Reading an interface: a minibinder against competence protein ComFB

The target is competence protein ComFB from Actinomycetes, and the sequence shown may be one domain of it. The binder is a minibinder, a single small protein of 79 residues. Every structure and every effect described here is computed, not measured: each comparison rests on how a structure prediction model scores the interface.

Target sequence: MESADYLKRIDSLENEVASLKDVLLTLVGCVQYSADKPYDAYLCRMFLSNTERVNLTLILGGITTRLKGEKHSAKPKAPLADNASLMAAYDDEPMSVPEAIDLLSQVVGSANAAGVLTAFNQQYQNGLEFG

Starting binder: GAEEKVEEVFRRNKPLADLFSPELQRKIRRLFVEAVRELGATEEELEEALRTLAATSSNSDEIDEGMRRFREEVRRERQ

Predicted complex (target, then binder):
């Protein structure tokens, strides 16, 4: 296979990736304010990596348990235990809403902290009230 | 039974389960049922397994490896 054939294939793949990106951005525009899945809709606006999305979801799960005054069934183990924000979310003490917002601000920034918590609570019907 | 235990774990941990495609969720359910039947895996052990799989596994082969490690850990803890 000649070098020109490889360059042509690379160009074709790059064009396909660009087209997929355009479709994805259009879909984000269609769904980013969905009332049906508000957490997923909020995430579409944040452009997180898969790892960041997994970590945020785990953190929100831990926070929600503590906000409800419930106990965790188990604490995260390695390699998850290496993430300080995640381990803070899985502390045993009940958590106040201001404490939850402070922790989430460290993870997603102060502009997103309250919104993402609200969206997560709405989508998963946790029954929490934030005013 | 084992199936009911696994469904309860998935229901209680829906946000984590939603991180996987439906195909992968079906595979994880099957592997969890096997772990309950063969090793007596508890709901707490399955919940931690689900967290670990979510953090480490995005395809079928990685799920298989994650479950292999989980089963080894369960066996070791029973000794």

The site on the target combines two kinds of surface. Helices supply R53, V54, T57, L58, P79, L80, Y90, F120 and Y124, a mostly greasy and aromatic face. A loop supplies S73, A74, K75, P76, K77 and A78, which is more polar and carries positive charge. In the starting model, the binder's helix 2 (K14, P15, L16, D18, L19) lies against the helical face, while its helix 4 (E47, E48, R51, A55) reaches the loop as well as L58 and L80.

1. What happens if two polar side chains are trimmed together, D to S at position 18 and T to S at position 52? D18, on helix 2, hydrogen-bonds to the target's Y124, while T52, on helix 4, only grazes the target's L80. The candidate is predicted to bind far more weakly, and the starting design remains the best design so far. The model no longer settles on a trustworthy arrangement, so there are no new contacts to read. Losing the acid that faces Y124 may matter, but the two substitutions are not separated here.

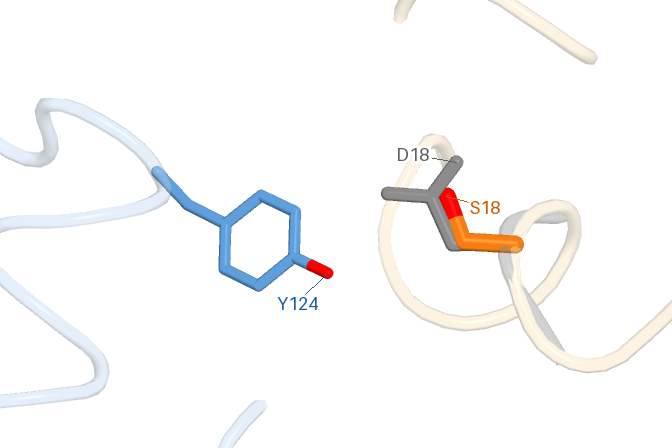
Close-up of D18S laid onto the earlier design's pose, with the old side chain gray, the new one orange and the target's Y124 blue. In every panel, a dashed line is a polar contact in that particular model; the text follows the consensus of the predictions, so the two can differ.

2. Can a small residue on helix 4 usefully grow, A to L at position 54? A54 makes only slight contact with the target's V54. The larger side chain leaves the prediction essentially unchanged, so alanine stays. L54 does pack against the target's V54, and the binder's L16 picks up T57. Extra greasy contact is evidently not enough by itself to raise the prediction.

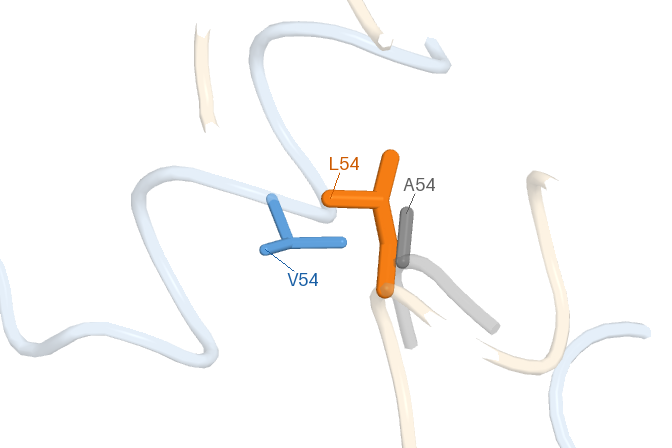
Close-up of A54L beside the target's V54.

3. What if that same alanine becomes aromatic, A to Y at position 54, along with T to K at position 56? A54 has its light touch on the target's V54, and T56 has no steady partner. This candidate falls far behind in the prediction, and neither substitution is kept. No dependable pose emerges, so the contacts cannot say why. Tyrosine's bulk may be hard to fit where alanine sat, though the lysine could equally be involved.

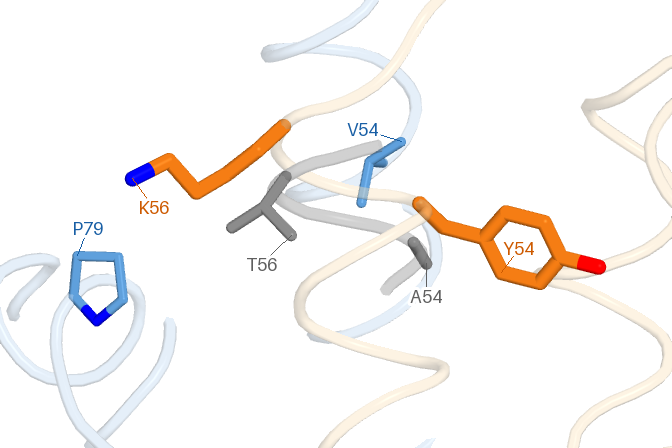
Close-up of A54Y and T56K, with the target's V54 and P79.

4. Does an acid suit helix 2 at its aromatic contact, P to E at position 15? P15 packs against the target's F120 and Y124. The candidate is inferior by the score, and proline stays. The binder now sits differently on the target, and E15 only brushes N50, R53 and V54. A likely reason is that a charged side chain is a poor replacement for a nonpolar one against two aromatic rings.

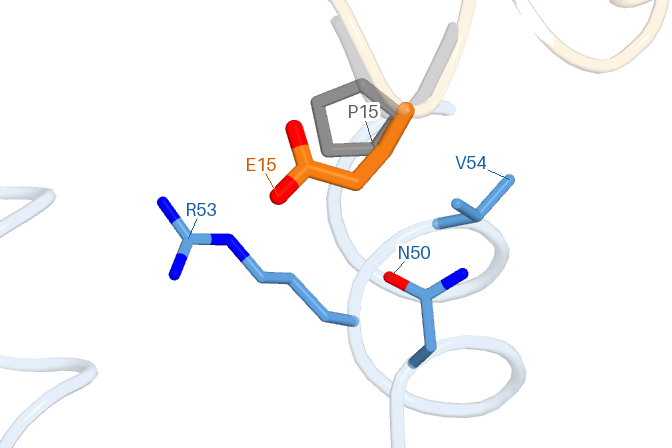
Close-up of P15E, with the old binder laid onto the new pose and the target's N50, R53 and V54 drawn.

5. What do K to R at position 14 and T to I at position 52 do together? K14 packs on the target's Y124, and T52 lightly touches L80. The pair is predicted to bind more tightly, and both substitutions carry forward into the best design so far. R14 still packs on Y124 and I52 still only grazes L80, while the binder's E44 gains A74 and its R51 gains L80. Isoleucine is a greasier neighbor for L80 than threonine, which may help, but the credit cannot be divided.

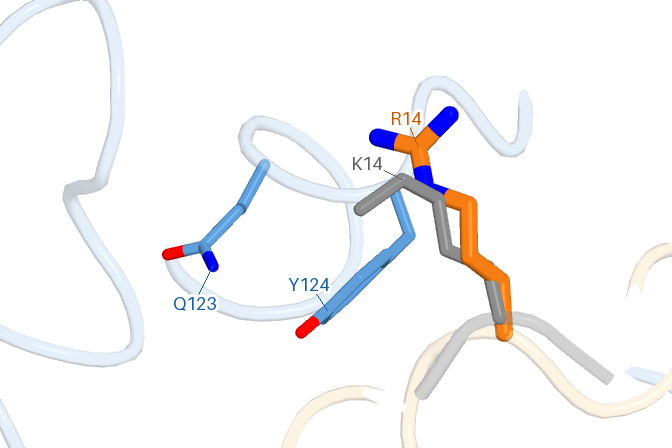
Close-up of K14R, with the target's Q123 and Y124.

6. Next come two modest changes of shape and length: L to I at position 16 and E to D at position 44. L16 packs on the target's L58, and E44 on A74. The candidate outperforms its parent in silico, so I16 and D44 join the best design so far. I16 keeps L58, and D44 now meets S73. Elsewhere, R51 reaches Y90 but gives up P76 and L80, I52 packs properly on L80, and the binder's E77 forms a salt bridge with the target's K77. Which substitution drives the gain remains open.

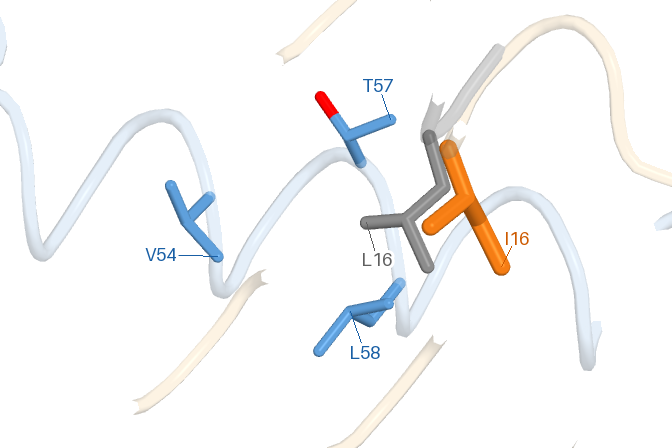
Close-up of L16I, with the target's V54, T57 and L58.

7. Would larger aromatic side chains fill the site better, P to Y at position 15 and R to W at position 51? P15 packs on F120 and Y124; R51 packs on L58 and Y90 and hydrogen-bonds to the backbone of A74. The double substitution is predicted to destabilize the complex, and both original residues stay. Y15 adds T57 and G61, and W51 spreads over L58, A74, K75, P76 and Y90, so contact actually grows. One plausible cost is the hydrogen bond to A74, which tryptophan does not replace.

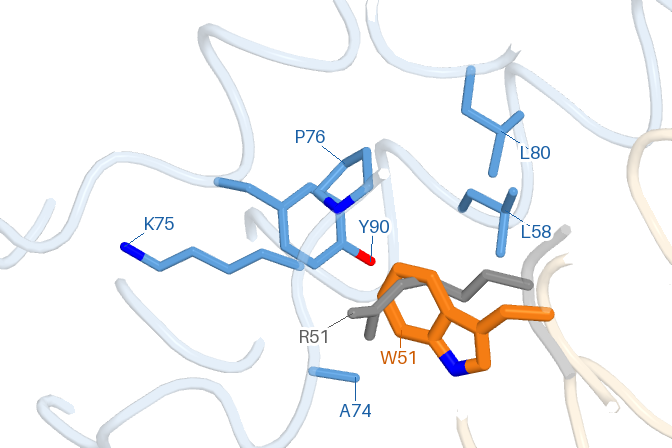
Close-up of R51W, with the target's L58, A74, K75, P76, L80 and Y90.

8. How much depends on the exact side chains in L to M at position 19 and E to S at position 48? L19 packs on V54 and T57. E48 packs on P76 and K77 and hydrogen-bonds to the backbone of K77. Together the substitutions make no real difference to the prediction, and neither is adopted. M19 packs on R53 and V54, while S48 keeps only its packing on K77. The binder's E47 gains a hydrogen bond to the backbone of A74, which may offset some of what E48 gave up.

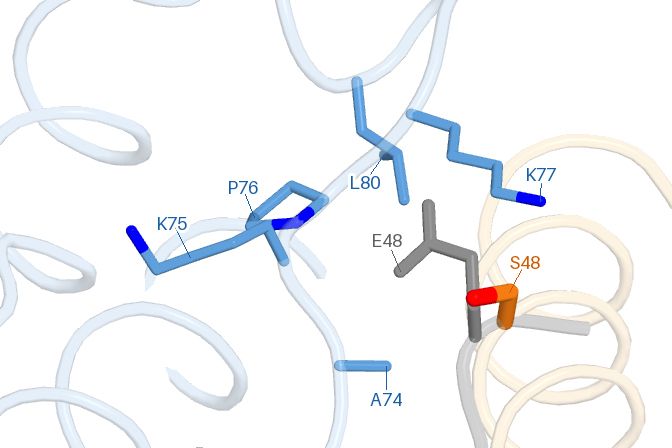
Close-up of E48S, with the target's A74, K75, P76, K77 and L80.

9. Can branched greasy side chains serve at two neighboring positions, P to I at 15 and I to V at 16? P15 packs on F120 and Y124, and I16 on L58. The candidate is predicted to bind more weakly, so the best design so far keeps P15 and I16. Yet I15 still meets both aromatic residues and V16 still meets L58. The listed contacts do not explain the loss, nor do they show which substitution causes it.

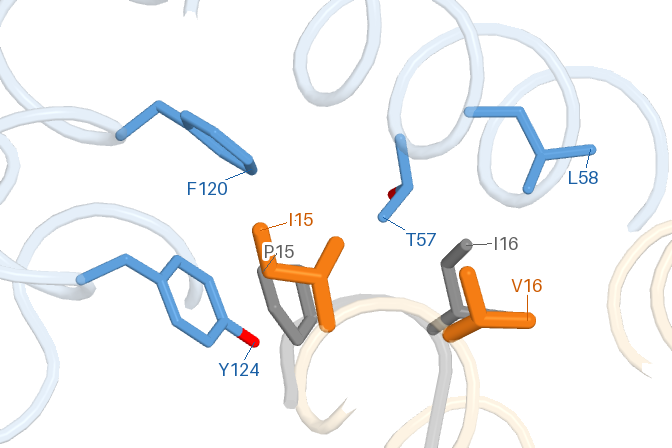
Close-up of P15I and I16V, with the target's T57, L58, F120 and Y124.

10. What if the acid on helix 2 turns greasy, D to V at position 18, while A becomes M at position 55? D18 hydrogen-bonds to Y124, and A55 lightly touches V54, L58 and L80. The pair comes out far behind in the prediction and is set aside. Again the model gives no reliable pose. Valine's side chain cannot hydrogen-bond, which fits a loss at Y124, but methionine's added size could also contribute.

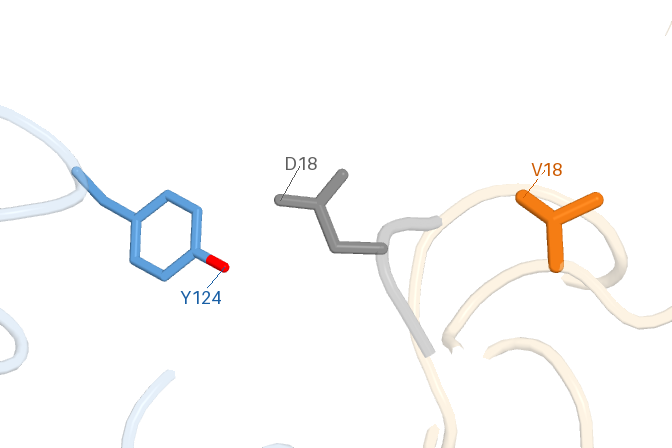
Close-up of D18V laid onto the earlier design's pose, with the target's Y124.

11. Now I to V at position 16 is tried alone. I16 packs on the target's L58. This single substitution is predicted to stabilize the complex, and V16 enters the best design so far. V16 packs on L58 just as isoleucine did, so a slightly smaller greasy side chain seems to suit this spot. The result also reflects on the earlier pairing with P15I: since V16 helps by itself, isoleucine at position 15 is the likely source of that loss.

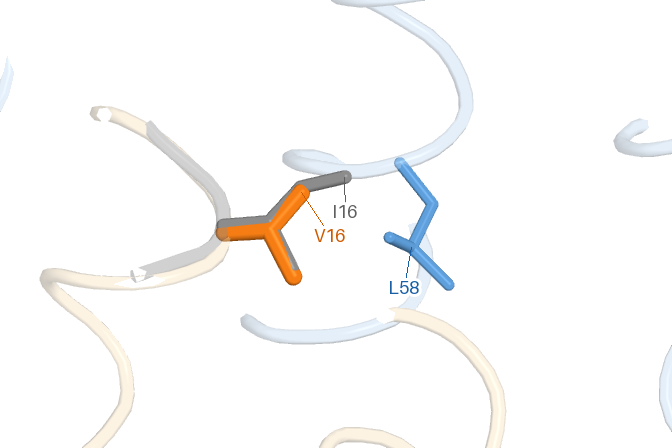
Close-up of I16V against the target's L58.

12. Does positive charge work here, L to K at position 19 and E to R at position 48? L19 packs on V54 and T57; E48 packs on K77 and hydrogen-bonds to its backbone. The candidate is predicted to bind far more weakly, and L19 and E48 stay. There is no trustworthy pose to inspect. Placing arginine near the target's K77 sets like charges together, a reasonable suspect, although lysine in place of greasy L19 may also hurt.

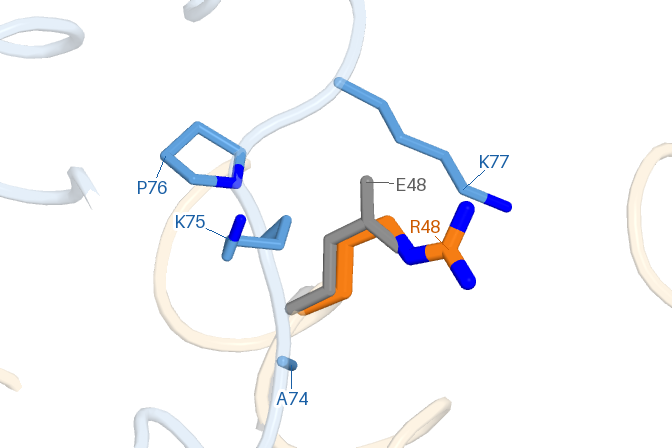
Close-up of E48R laid onto the earlier design's pose, with the target's A74, K75, P76 and K77.

13. Could a long basic side chain replace the proline, P to R at position 15, with A to V at position 55? P15 packs on F120 and Y124, and A55 grazes V54 and L80. The pair is far inferior by the score, so both residues are retained. R15 holds F120 and Y124 and adds G61, V55 packs on L80, and T56 reaches P79, but E48 loses its packing on K77. Such a large drop is not explained by these contacts.

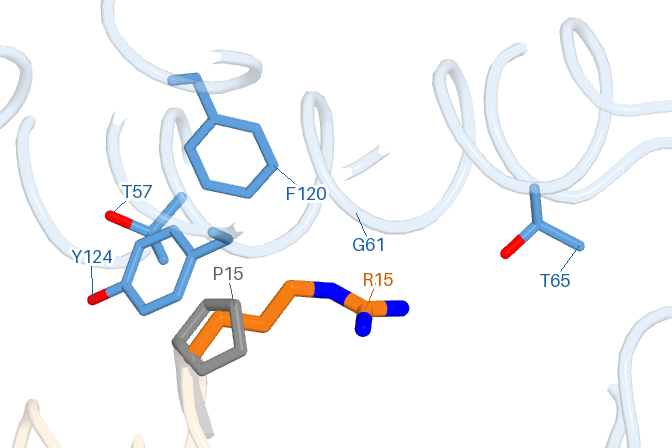
Close-up of P15R, with the target's T57, G61, T65, F120 and Y124.

14. What follows from R to K at position 14 together with R to F at position 51? R14 packs on Y124; R51 packs on L58 and Y90 and hydrogen-bonds to the backbone of A74. The candidate underperforms in silico, and both arginines remain. K14 still packs on Y124, and F51 keeps L58 and Y90 but not the hydrogen bond. D44 loses S73, I52 loses L80, and the salt bridge between the binder's E77 and the target's K77 disappears. The missing polar contact at A74 may contribute, but two substitutions are in play.

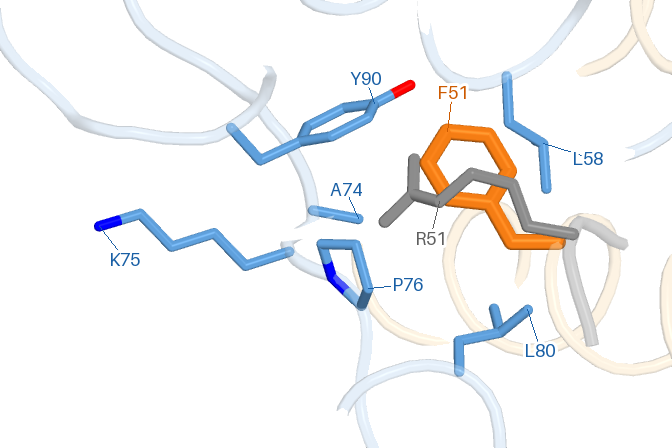
Close-up of R51F, with the target's L58, A74, K75, P76, L80 and Y90.

15. Can bulk replace charge beside the loop, E to W at position 48, with A to L at position 54? E48 packs on K77 and hydrogen-bonds to its backbone, while A54 barely meets V54. The pair is predicted to bind far more weakly, and neither is kept. W48 covers A74, K75, P76 and K77, and L54 packs on V54. However, V16 loses L58, and R51 loses both Y90 and its hydrogen bond to A74. Tryptophan also brings no negative charge to this lysine-bearing loop, a likely part of the problem.

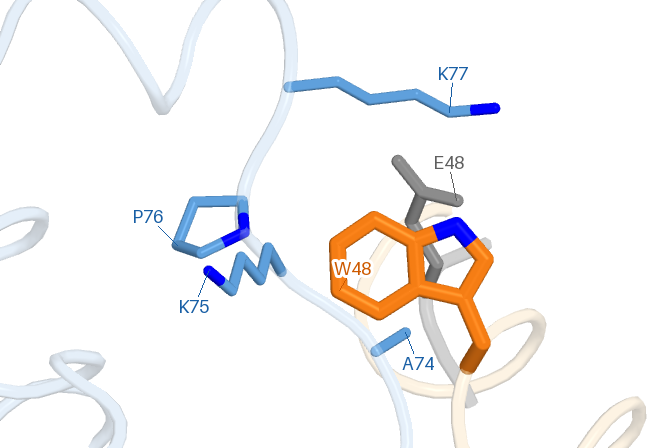
Close-up of E48W, with the target's A74, K75, P76 and K77.

16. Finally for position 51, what does R to F do unaccompanied? R51 packs on L58 and Y90 and hydrogen-bonds to the backbone of A74. The substitution comes out behind in the prediction, so arginine stays. F51 retains both packing partners and loses the hydrogen bond; the contacts of D44 with S73, I52 with L80 and E77 with K77 vanish as well. Phenylalanine alone is therefore enough to weaken the prediction, probably because it cannot supply arginine's polar contact.

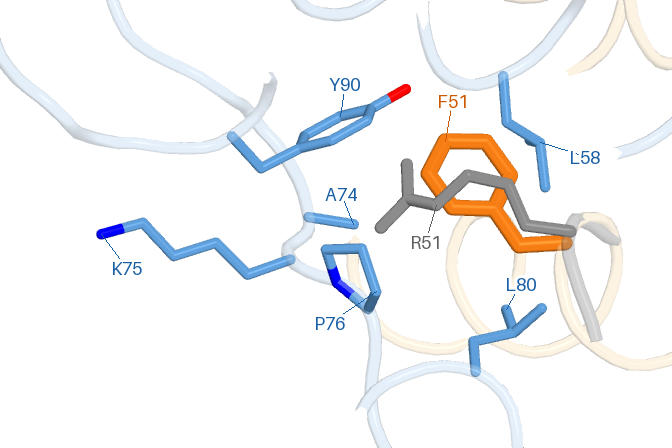
Close-up of R51F as a single substitution, with the target's L58, A74, K75, P76, L80 and Y90.

The overall best is the design reached with I to V at position 16. Relative to the start it carries R14, V16, D44 and I52, and it is predicted to bind far more tightly, with a confident modelled interface.

Final binder: GAEEKVEEVFRRNRPVADLFSPELQRKIRRLFVEAVRELGATEDELEEALRILAATSSNSDEIDEGMRRFREEVRRERQ

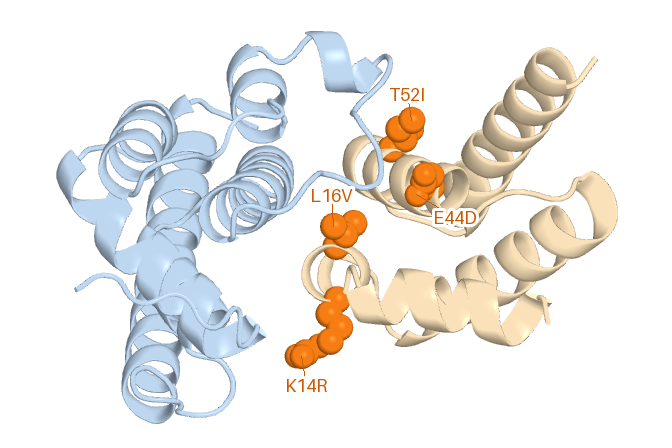
The whole final complex, with the target pale blue, the binder pale orange, and the side chains that differ from the start as orange spheres.

What does this target want from a binder? On helix 2, the predictions favor proline at position 15, against F120 and Y124: glutamate alone does worse, and tyrosine, isoleucine and arginine all sit in weaker candidates. Position 16 favors a compact greasy residue against L58, with valine the best tried. Position 18 probably wants its aspartate near Y124, though both replacements came with a partner substitution. Position 19 seems to tolerate leucine or methionine, while lysine is doubtful. Arginine at position 14 belongs to the best design, but its own benefit is never isolated.

On helix 4, the clearest preference is arginine at position 51, which joins packing on L58 and Y90 to a hydrogen bond with the backbone of A74. Glutamate at position 48 suits the loop around K77; serine appears tolerable, whereas arginine and tryptophan both occur in much weaker candidates. Aspartate at 44 and isoleucine at 52 accompany gains without sole credit. Position 54 gains nothing from leucine.

The predictions advise against trading polar contacts for sheer bulk, and against adding positive charge beside K77. More contact does not reliably mean a better predicted binder.